Mutations in a nanobody designed against PqqD

The target was the pyrroloquinoline quinone biosynthesis peptide chaperone PqqD from Actinomycetes.

Target sequence: MSADRAWRPRVAASAVLRRDHVRRSDVLLLPERVVVLHGSGRAVLDLCDGSRTVEEITAALGRAHSGPVAADDVASFLGRLRTQGCLR

Starting nanobody, numbered sequentially rather than by an antibody scheme: QVQLVESGGGLVQVGGSLRLSCVVSGSISSNAEFGWYRQAPGKRREMVADIDSFDTEVYAGSVKGRFTISRDNAKKTSYLQMNNVKPEDTGVYYCRLLGRGDYWGQGTQVTVSS

In silico complex, binder last:
Amino acid sequence: MSADRAWRPRVAASAVLRRDHVRRSDVLLLPERVVVLHGSGRAVLDLCDGSRTVEEITAALGRAHSGPVAADDVASFLGRLRTQGCLR
Amino acid sequence: QVQLVESGGGLVQVGGSLRLSCVVSGSISSNAEFGWYRQAPGKRREMVADIDSFDTEVYAGSVKGRFTISRDNAKKTSYLQMNNVKPEDTGVYYCRLLGRGDYWGQGTQVTVSS
């Protein structure tokens, strides 16, 4: 049984989002990790408040960007950050 | 058949810099995702940095602000720029392709001396 279809990603409570003006990028700071975000990655994280499944996040991104968003790329991004402790 | 070859390792003085390269041979997607790992003698292999298809970079806290991962899709290459190196950075550095099979390079030795 896979829990991934029911998963509602949420940014870890310990994470602090900052703007890095030197890199011109957003940075998610965690106790043991630093995540440097660009473009689409930041937009995905804005939707990770625990209220949406991966499918719902993908659909919301597609509407916002006026075109299809590769669901596999969104799922891979979210899964990787989950493994790194950045998402719950 | 996919192969990864790391290069650029060697001896570097504390506080110095070194740039590692990982070249992929064989057929891979244009959005190859790379990870860099390291292993010191007697220790487990640990993640140092990775970069995904969204260009999202993740770093271990121990290398924050000192190391930078990058990718050149045209050359099928990932780079790890190591600045302000410390003795604890000594180890064998491995490149890994993420997402498609479990492909690792053979590793390149980095030795930080005082």

All structures and changes in binding reported here were predicted, and none was measured.

1. With serine in place of the binder's Glu57, in CDR2, the predicted hold on the target was far weaker. Glu57 had rested against target Val36 and shared a backbone hydrogen bond with it. Serine could in principle keep that bond, so the longer side chain may have mattered, but the candidate could not be placed reliably on the target and the cause remained uncertain.

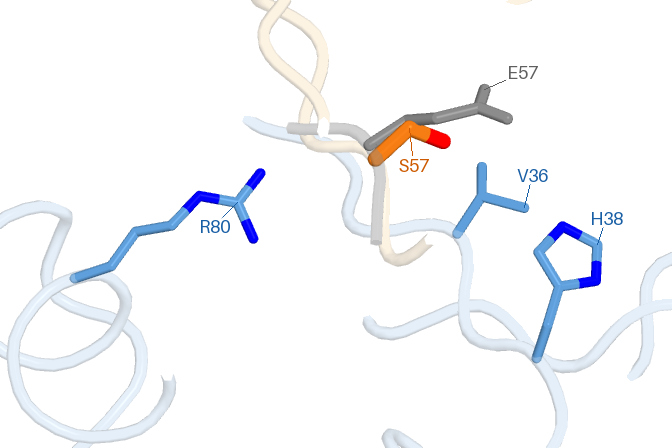
Serine in place of Glu57 near target Val36, His38 and Arg80, with the old side chain gray, the new one orange and target residues blue. The close-ups each come from a single predicted structure, whose polar contacts are dashed; the discussion ignores those that don't recur across predictions.

2. The predicted outcome for aspartate in place of Asn31, in CDR1, was a loss relative to the parent sequence. Asn31 had made no consistent contact. Aspartate hydrogen-bonded to target Ser76 but also lay against target Asp73, and repulsion between the carboxylates probably outweighed the new bond.

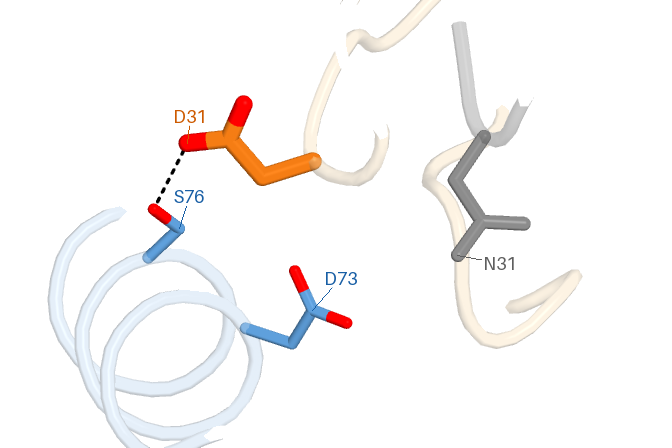
Aspartate in place of Asn31 beside target Asp73 and Ser76, with the old binder overlaid on the new pose.

3. Glutamate in place of Asp52, in CDR2, left the modelled interaction essentially undisturbed. The longer acid kept the contact with target Arg80 and added a hydrogen bond to target Gln84, while binder Phe54 reached target Val44. These additions brought no evident benefit, and the mutation was not kept.

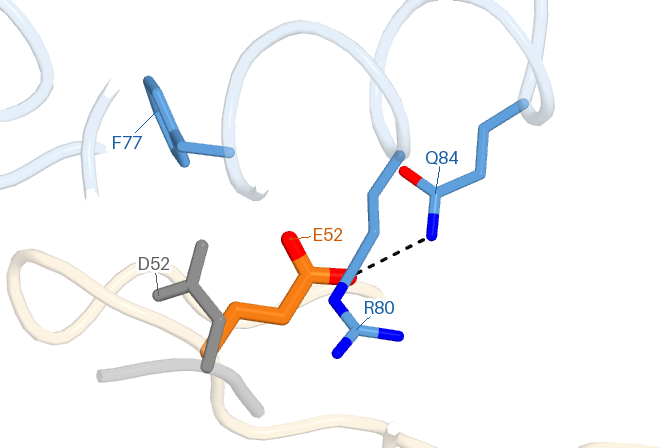
Glutamate in place of Asp52, with target Phe77, Arg80 and Gln84.

4. For glutamine in place of Tyr59, in CDR2, the prediction was weaker binding than for the parent sequence. The backbone hydrogen bond to target Val34 survived, and glutamine added a bond to target Arg23. However, the contact between the ring and target Val36 disappeared, as did that between binder Met47 and target Arg33. A polar bond seemed a poor exchange for covering the valine.

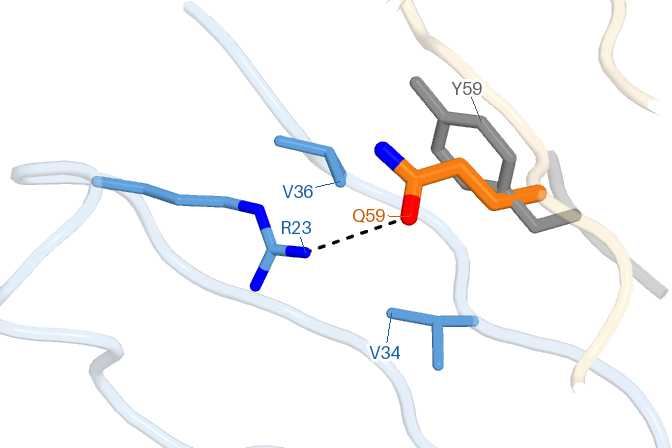
Glutamine in place of Tyr59, with target Arg23, Val34 and Val36.

5. When valine was introduced in place of Thr56, in CDR2, the predicted complex was weaker. Threonine had lain against target Phe77. Valine, similar in shape but lacking the hydroxyl, also touched target Leu37 and Gly41, while binder Asp52 and Phe54 gained contacts with target Phe77 and Val44, respectively. This fuller packing did not explain the loss.

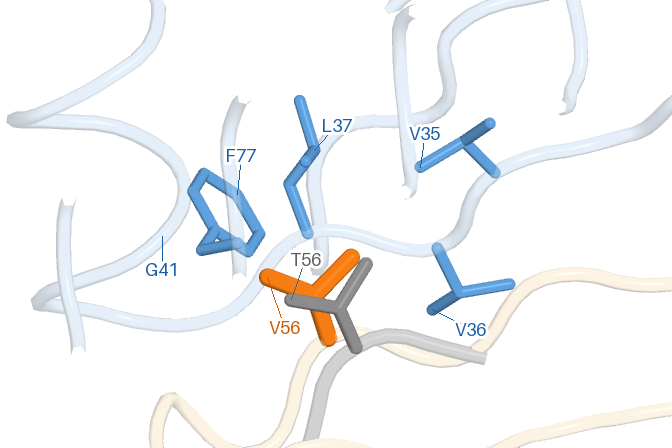
Valine in place of Thr56, with target Val35, Val36, Leu37, Gly41 and Phe77.

6. In the candidate with threonine in place of Asp52, the predicted hold on the target was stronger. Aspartate had leaned on target Arg80, whereas threonine only grazed Ser76, Phe77 and Arg80. Nearby, binder Ser53 gained a hydrogen bond to the backbone of target Asp73, and Phe54 reached target Val44, although binder Arg96 now lay near the like-charged Arg80. A small neutral residue may have let the loop settle better than either acid did. This candidate became the parent sequence.

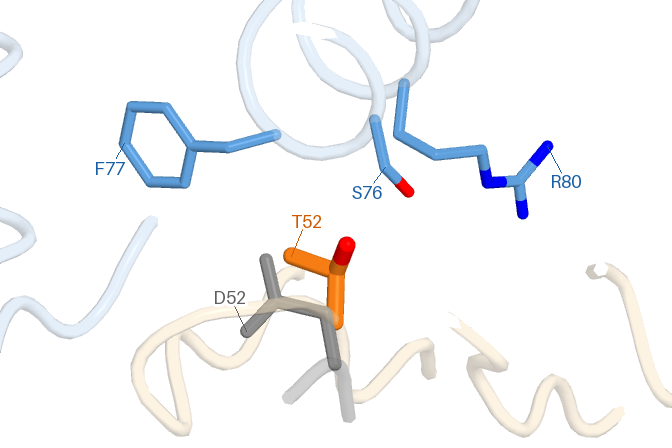
Threonine in place of Asp52, with target Ser76, Phe77 and Arg80.

7. Lysine in place of Ser30, in CDR1, together with tryptophan in place of Arg96, in CDR3, gave a large predicted loss. Ser30 had brushed target Asp73, but lysine found no stable partner. Tryptophan removed the positive charge near target Arg80 and lay against that residue. Meanwhile, binder Ser53 lost its bond to the Asp73 backbone and Phe54 left target Val44. The loop may have been disturbed, though neither mutation could be singled out.

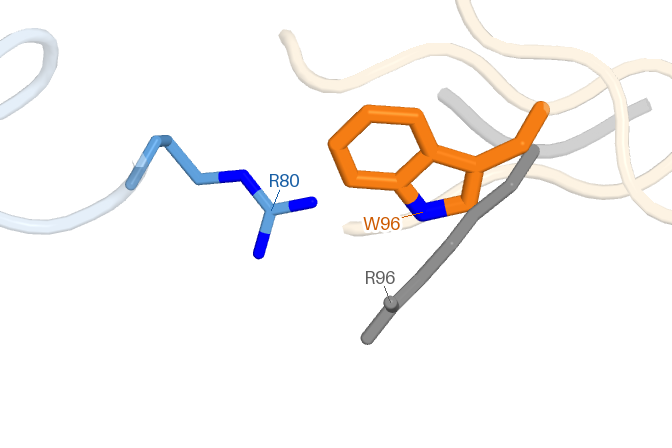
Tryptophan in place of Arg96, with target Arg80.

8. Isoleucine in place of Asp50, in CDR2, severely undermined the modelled interaction. Aspartate had formed a salt bridge with target Arg80, whereas isoleucine only skimmed target Gln84, and the binder shifted on the target. Binder Arg96 no longer lay near Arg80, but any relief from repulsion was apparently small beside the loss of the salt bridge.

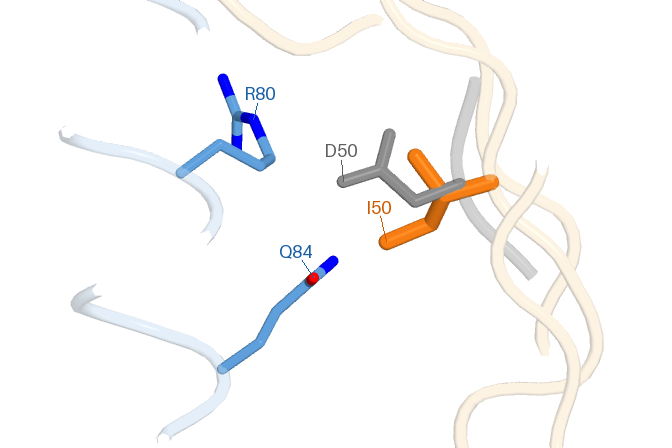
Isoleucine in place of Asp50, with target Arg80 and Gln84.

9. For leucine in place of Asn31 combined with glutamate in place of Asp55, in CDR2, predicted binding fell far below that of the parent sequence. Asn31 had lightly touched target Asp72, Asp73 and Ser76, and leucine pressed against both aspartates, a poor setting for a hydrocarbon side chain. Asp55 had grazed target Val36 and His38, and glutamate grazed only His38. Binder Ser53 lost its bond to the Asp73 backbone. Either mutation could have contributed.

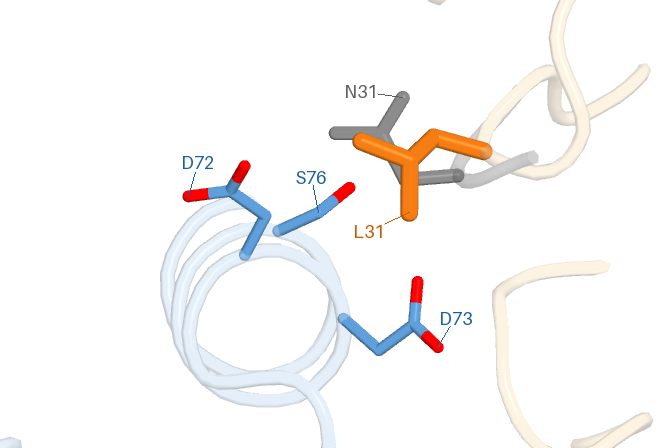
Leucine in place of Asn31, with target Asp72, Asp73 and Ser76.

10. With tyrosine in place of Glu57, the complex was predicted to be weaker. The backbone bond to target Val36 remained, but packing against Val36 and a hydrogen bond to target His38 gave way to simple contact with His38. Binder residues 54 to 56 gained contacts with target Gly41, His38 and Leu37, while Ser53 lost its bond to the Asp73 backbone. Glutamate may have suited the site by combining a long aliphatic stem with a hydrogen-bonding tip.

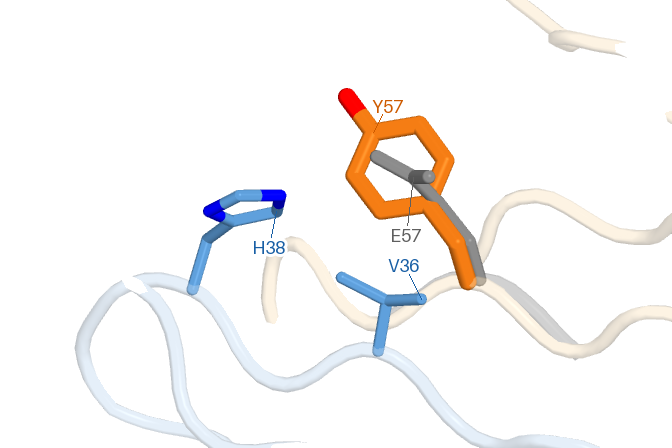
Tyrosine in place of Glu57, with target Val36 and His38.

11. The candidate with leucine in place of Arg96 had a stronger predicted hold on the target. Arginine had placed a positive charge near target Arg80, whereas leucine made no lasting contact. The gain therefore probably came from removing repulsion. Tryptophan had also removed the charge, but it was bulkier and had been accompanied by Lys30. The parent sequence now carried Thr52 and Leu96.

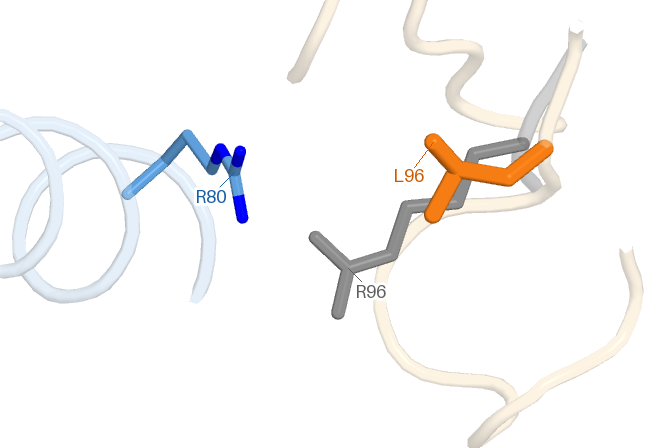
Leucine in place of Arg96, with target Arg80.

12. The computed outcome for isoleucine in place of Ser53, in CDR2, was a large loss. Serine had hydrogen-bonded to the backbone of target Asp73 while fitting against Asp73 and Phe77. Isoleucine, with no hydroxyl, kept only the packing against Asp73. Binder Asp50 and Thr52 also lost hold of target Arg80, salt bridge included, suggesting that the larger side chain displaced the loop.

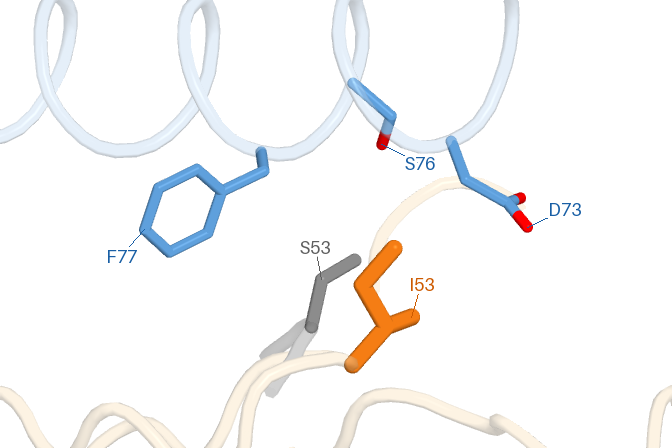
Isoleucine in place of Ser53, with target Asp73, Ser76 and Phe77.

13. Asparagine in place of Asp50, with histidine in place of Tyr59, greatly undermined the predicted interaction. The neutral amide lost the salt bridge to target Arg80 and the hydrogen bond to target Gln84, which it now scarcely reached. Histidine kept the backbone bond to target Val34 but no longer covered Val36. New bonds from binder Asn31 to target Asp73, and from binder Glu33 to target Ser76 and Arg80, did not compensate. Both mutations echoed earlier losses, but their effects could not be separated.

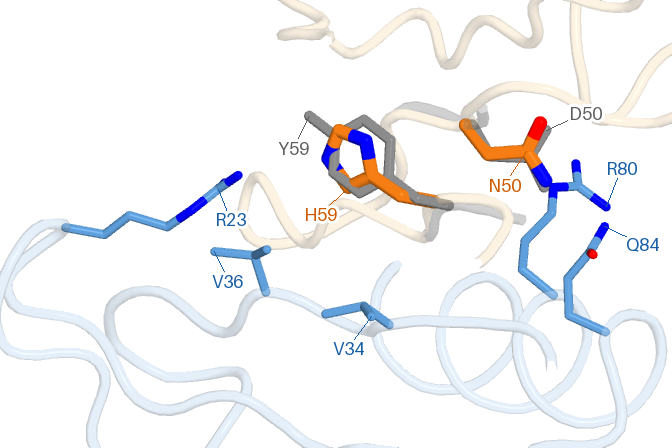
Asparagine in place of Asp50 and histidine in place of Tyr59, with target Arg23, Val34, Val36, Arg80 and Gln84.

14. For aspartate in place of Ser53, predicted binding was far weaker than for the parent sequence. The bond to the backbone of target Asp73 and the contact with Phe77 both vanished, and the new carboxylate sat against the like-charged Asp73. Taken with the isoleucine result, this suggested a need for a small, uncharged hydrogen-bond donor.

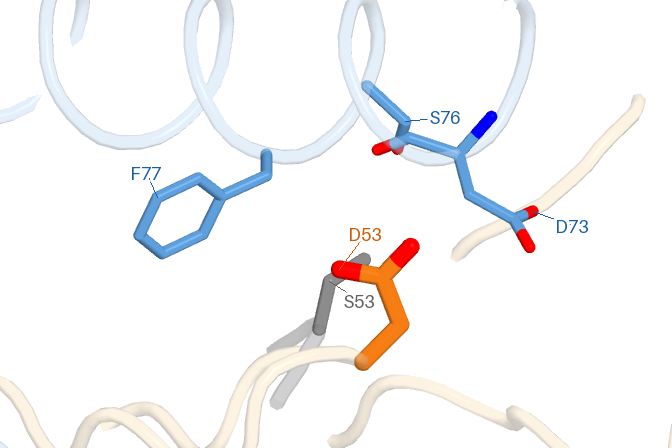
Aspartate in place of Ser53, with target Asp73, Ser76 and Phe77.

15. When isoleucine was introduced in place of Thr56, the modelled complex was much weaker. Like valine, it added target Leu37 and Gly41 to the existing contact with Phe77. Binder Thr52 gained target Phe77, and Phe54 gained target Gly41 and Leu61. However, binder Asp50 lost its salt bridge with target Arg80, and Met47 left target Gln84. Extra packing here may have come at the expense of the fit elsewhere.

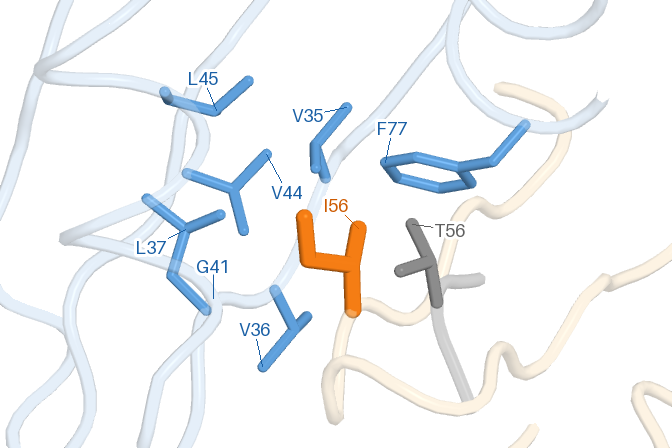
Isoleucine in place of Thr56, with target Val35, Val36, Leu37, Gly41, Val44, Leu45 and Phe77.

16. With valine in place of Phe54, in CDR2, the predicted hold on the target was far weaker. The ring had nestled among target Ser40, Gly41, Val44, Asp73, Val74 and Phe77, spanning two helices. Valine reached only Phe77, which binder Thr52 now touched and Ser53 no longer did. The smaller side chain presumably left this largely hydrophobic pocket unfilled.

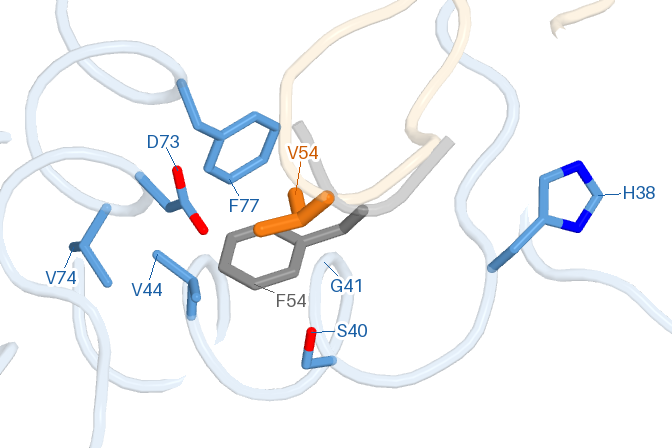
Valine in place of Phe54, with target His38, Ser40, Gly41, Val44, Asp73, Val74 and Phe77.

17. The predicted outcome for aspartate in place of Thr56 was a large loss. Aspartate kept the contact with target Phe77, added Leu37 and Gly39, and hydrogen-bonded to the backbone of Gly39 and Gly41. Despite some new contacts nearby, binder Thr52, Ser53 and Phe54 lost target Arg80, Phe77 and Gly41, respectively. Burying a charge was probably costly. Every replacement for Thr56 had added contacts yet fared worse, hinting that its small, neutral, polar side chain suited the loop.

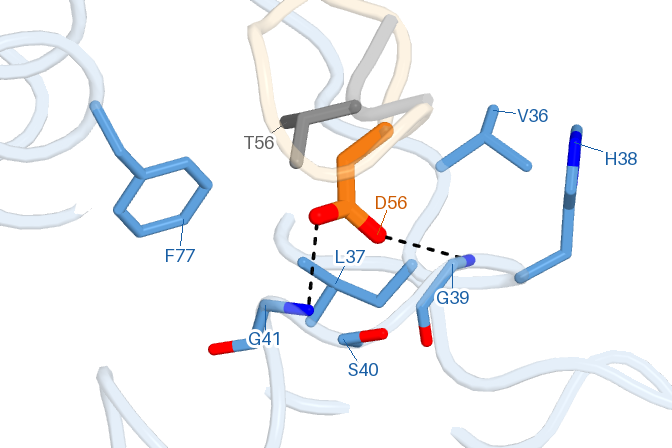
Aspartate in place of Thr56, with target residues Val36 to Gly41 and Phe77.

18. Glutamate in place of Asp55, this time alone, undermined the modelled interaction. Light contact with target Val36 and His38 became firmer contact with His38, and binder Asn31 and Glu33 bonded to target Asp73 and Ser76. However, binder Asp50 no longer packed against target Arg80, and Ser53 lost both Phe77 and its bond to the Asp73 backbone. The longer side chain may have pulled the loop toward His38.

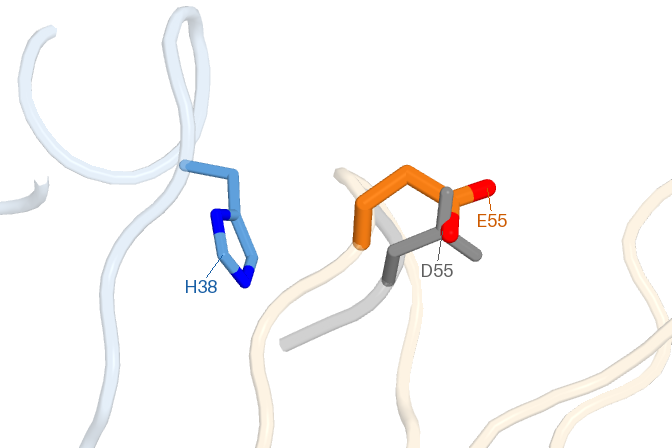
Glutamate in place of Asp55, with target His38.

19. For glutamate in place of Asp50 together with isoleucine in place of Val58, both in CDR2, predicted binding improved on the parent sequence. Glutamate preserved the salt bridge with target Arg80 and the hydrogen bond to Gln84, while its packing moved from Arg80 to Gln84. Isoleucine kept valine's contacts with target Val35 and Gln84 and extended to Arg80 and Leu81. Binder Glu33 also bonded to target Ser76. Retained charge and fuller packing plausibly explained the gain, though neither mutation was tested alone. Both were kept.

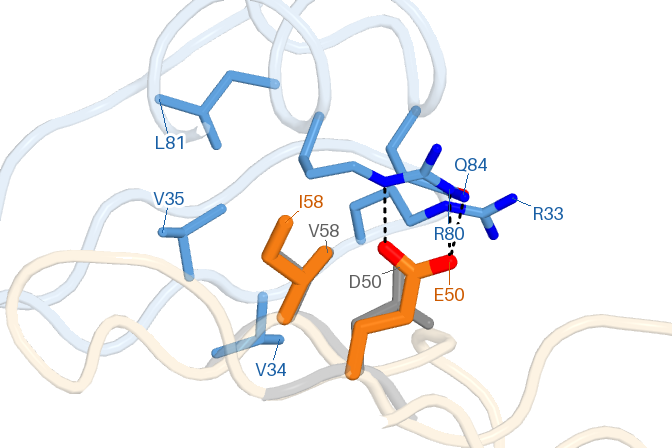
Glutamate in place of Asp50 and isoleucine in place of Val58, with target Arg33, Val34, Val35, Arg80, Leu81 and Gln84.

This last candidate, carrying Glu50, Thr52, Ile58 and Leu96, was the best overall. It was predicted to bind far better than the starting nanobody, and its interface was modelled with confidence.

Final sequence: QVQLVESGGGLVQVGGSLRLSCVVSGSISSNAEFGWYRQAPGKRREMVAEITSFDTEIYAGSVKGRFTISRDNAKKTSYLQMNNVKPEDTGVYYCLLLGRGDYWGQGTQVTVSS

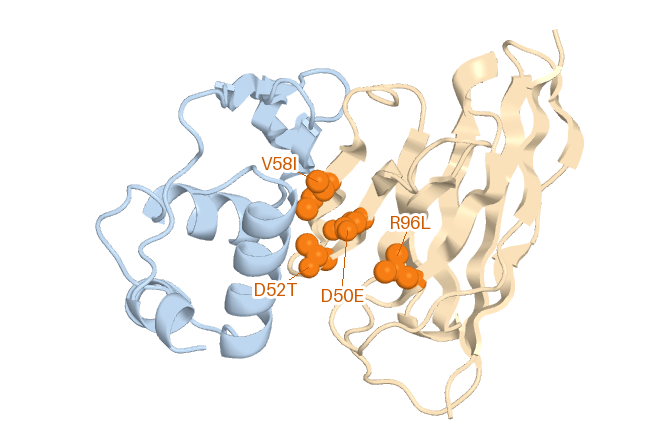
The final complex, with the target pale blue, the binder pale orange and side chains that differ from the start as orange spheres.

The predictions favored an interface carried mainly by CDR2. Along the target's strand, binder Glu57 and Tyr59 made backbone bonds to Val36 and Val34, as framework Gly61 did to the adjoining Glu32. The preferred side chains at 57 and 59 covered target Val36, with glutamate also bonding to His38. Against the helices, the predictions favored a large aromatic residue at binder position 54, a small hydroxyl at 53 for the Asp73 backbone, and threonine at 52 and 56. An acid at 50 suited target Arg80 and Gln84, alongside a branched hydrophobic residue at 58 reaching Val35 and Leu81, and neutral leucine was preferred to arginine at 96.

The predictions disfavored acids beside target Asp73, positive charge beside target Arg80, removal of the charge at binder position 50, a small residue at 54 and a longer acid at 55. Added contacts alone were a poor guide, especially when they cost the bonds made by binder residues 50 and 53.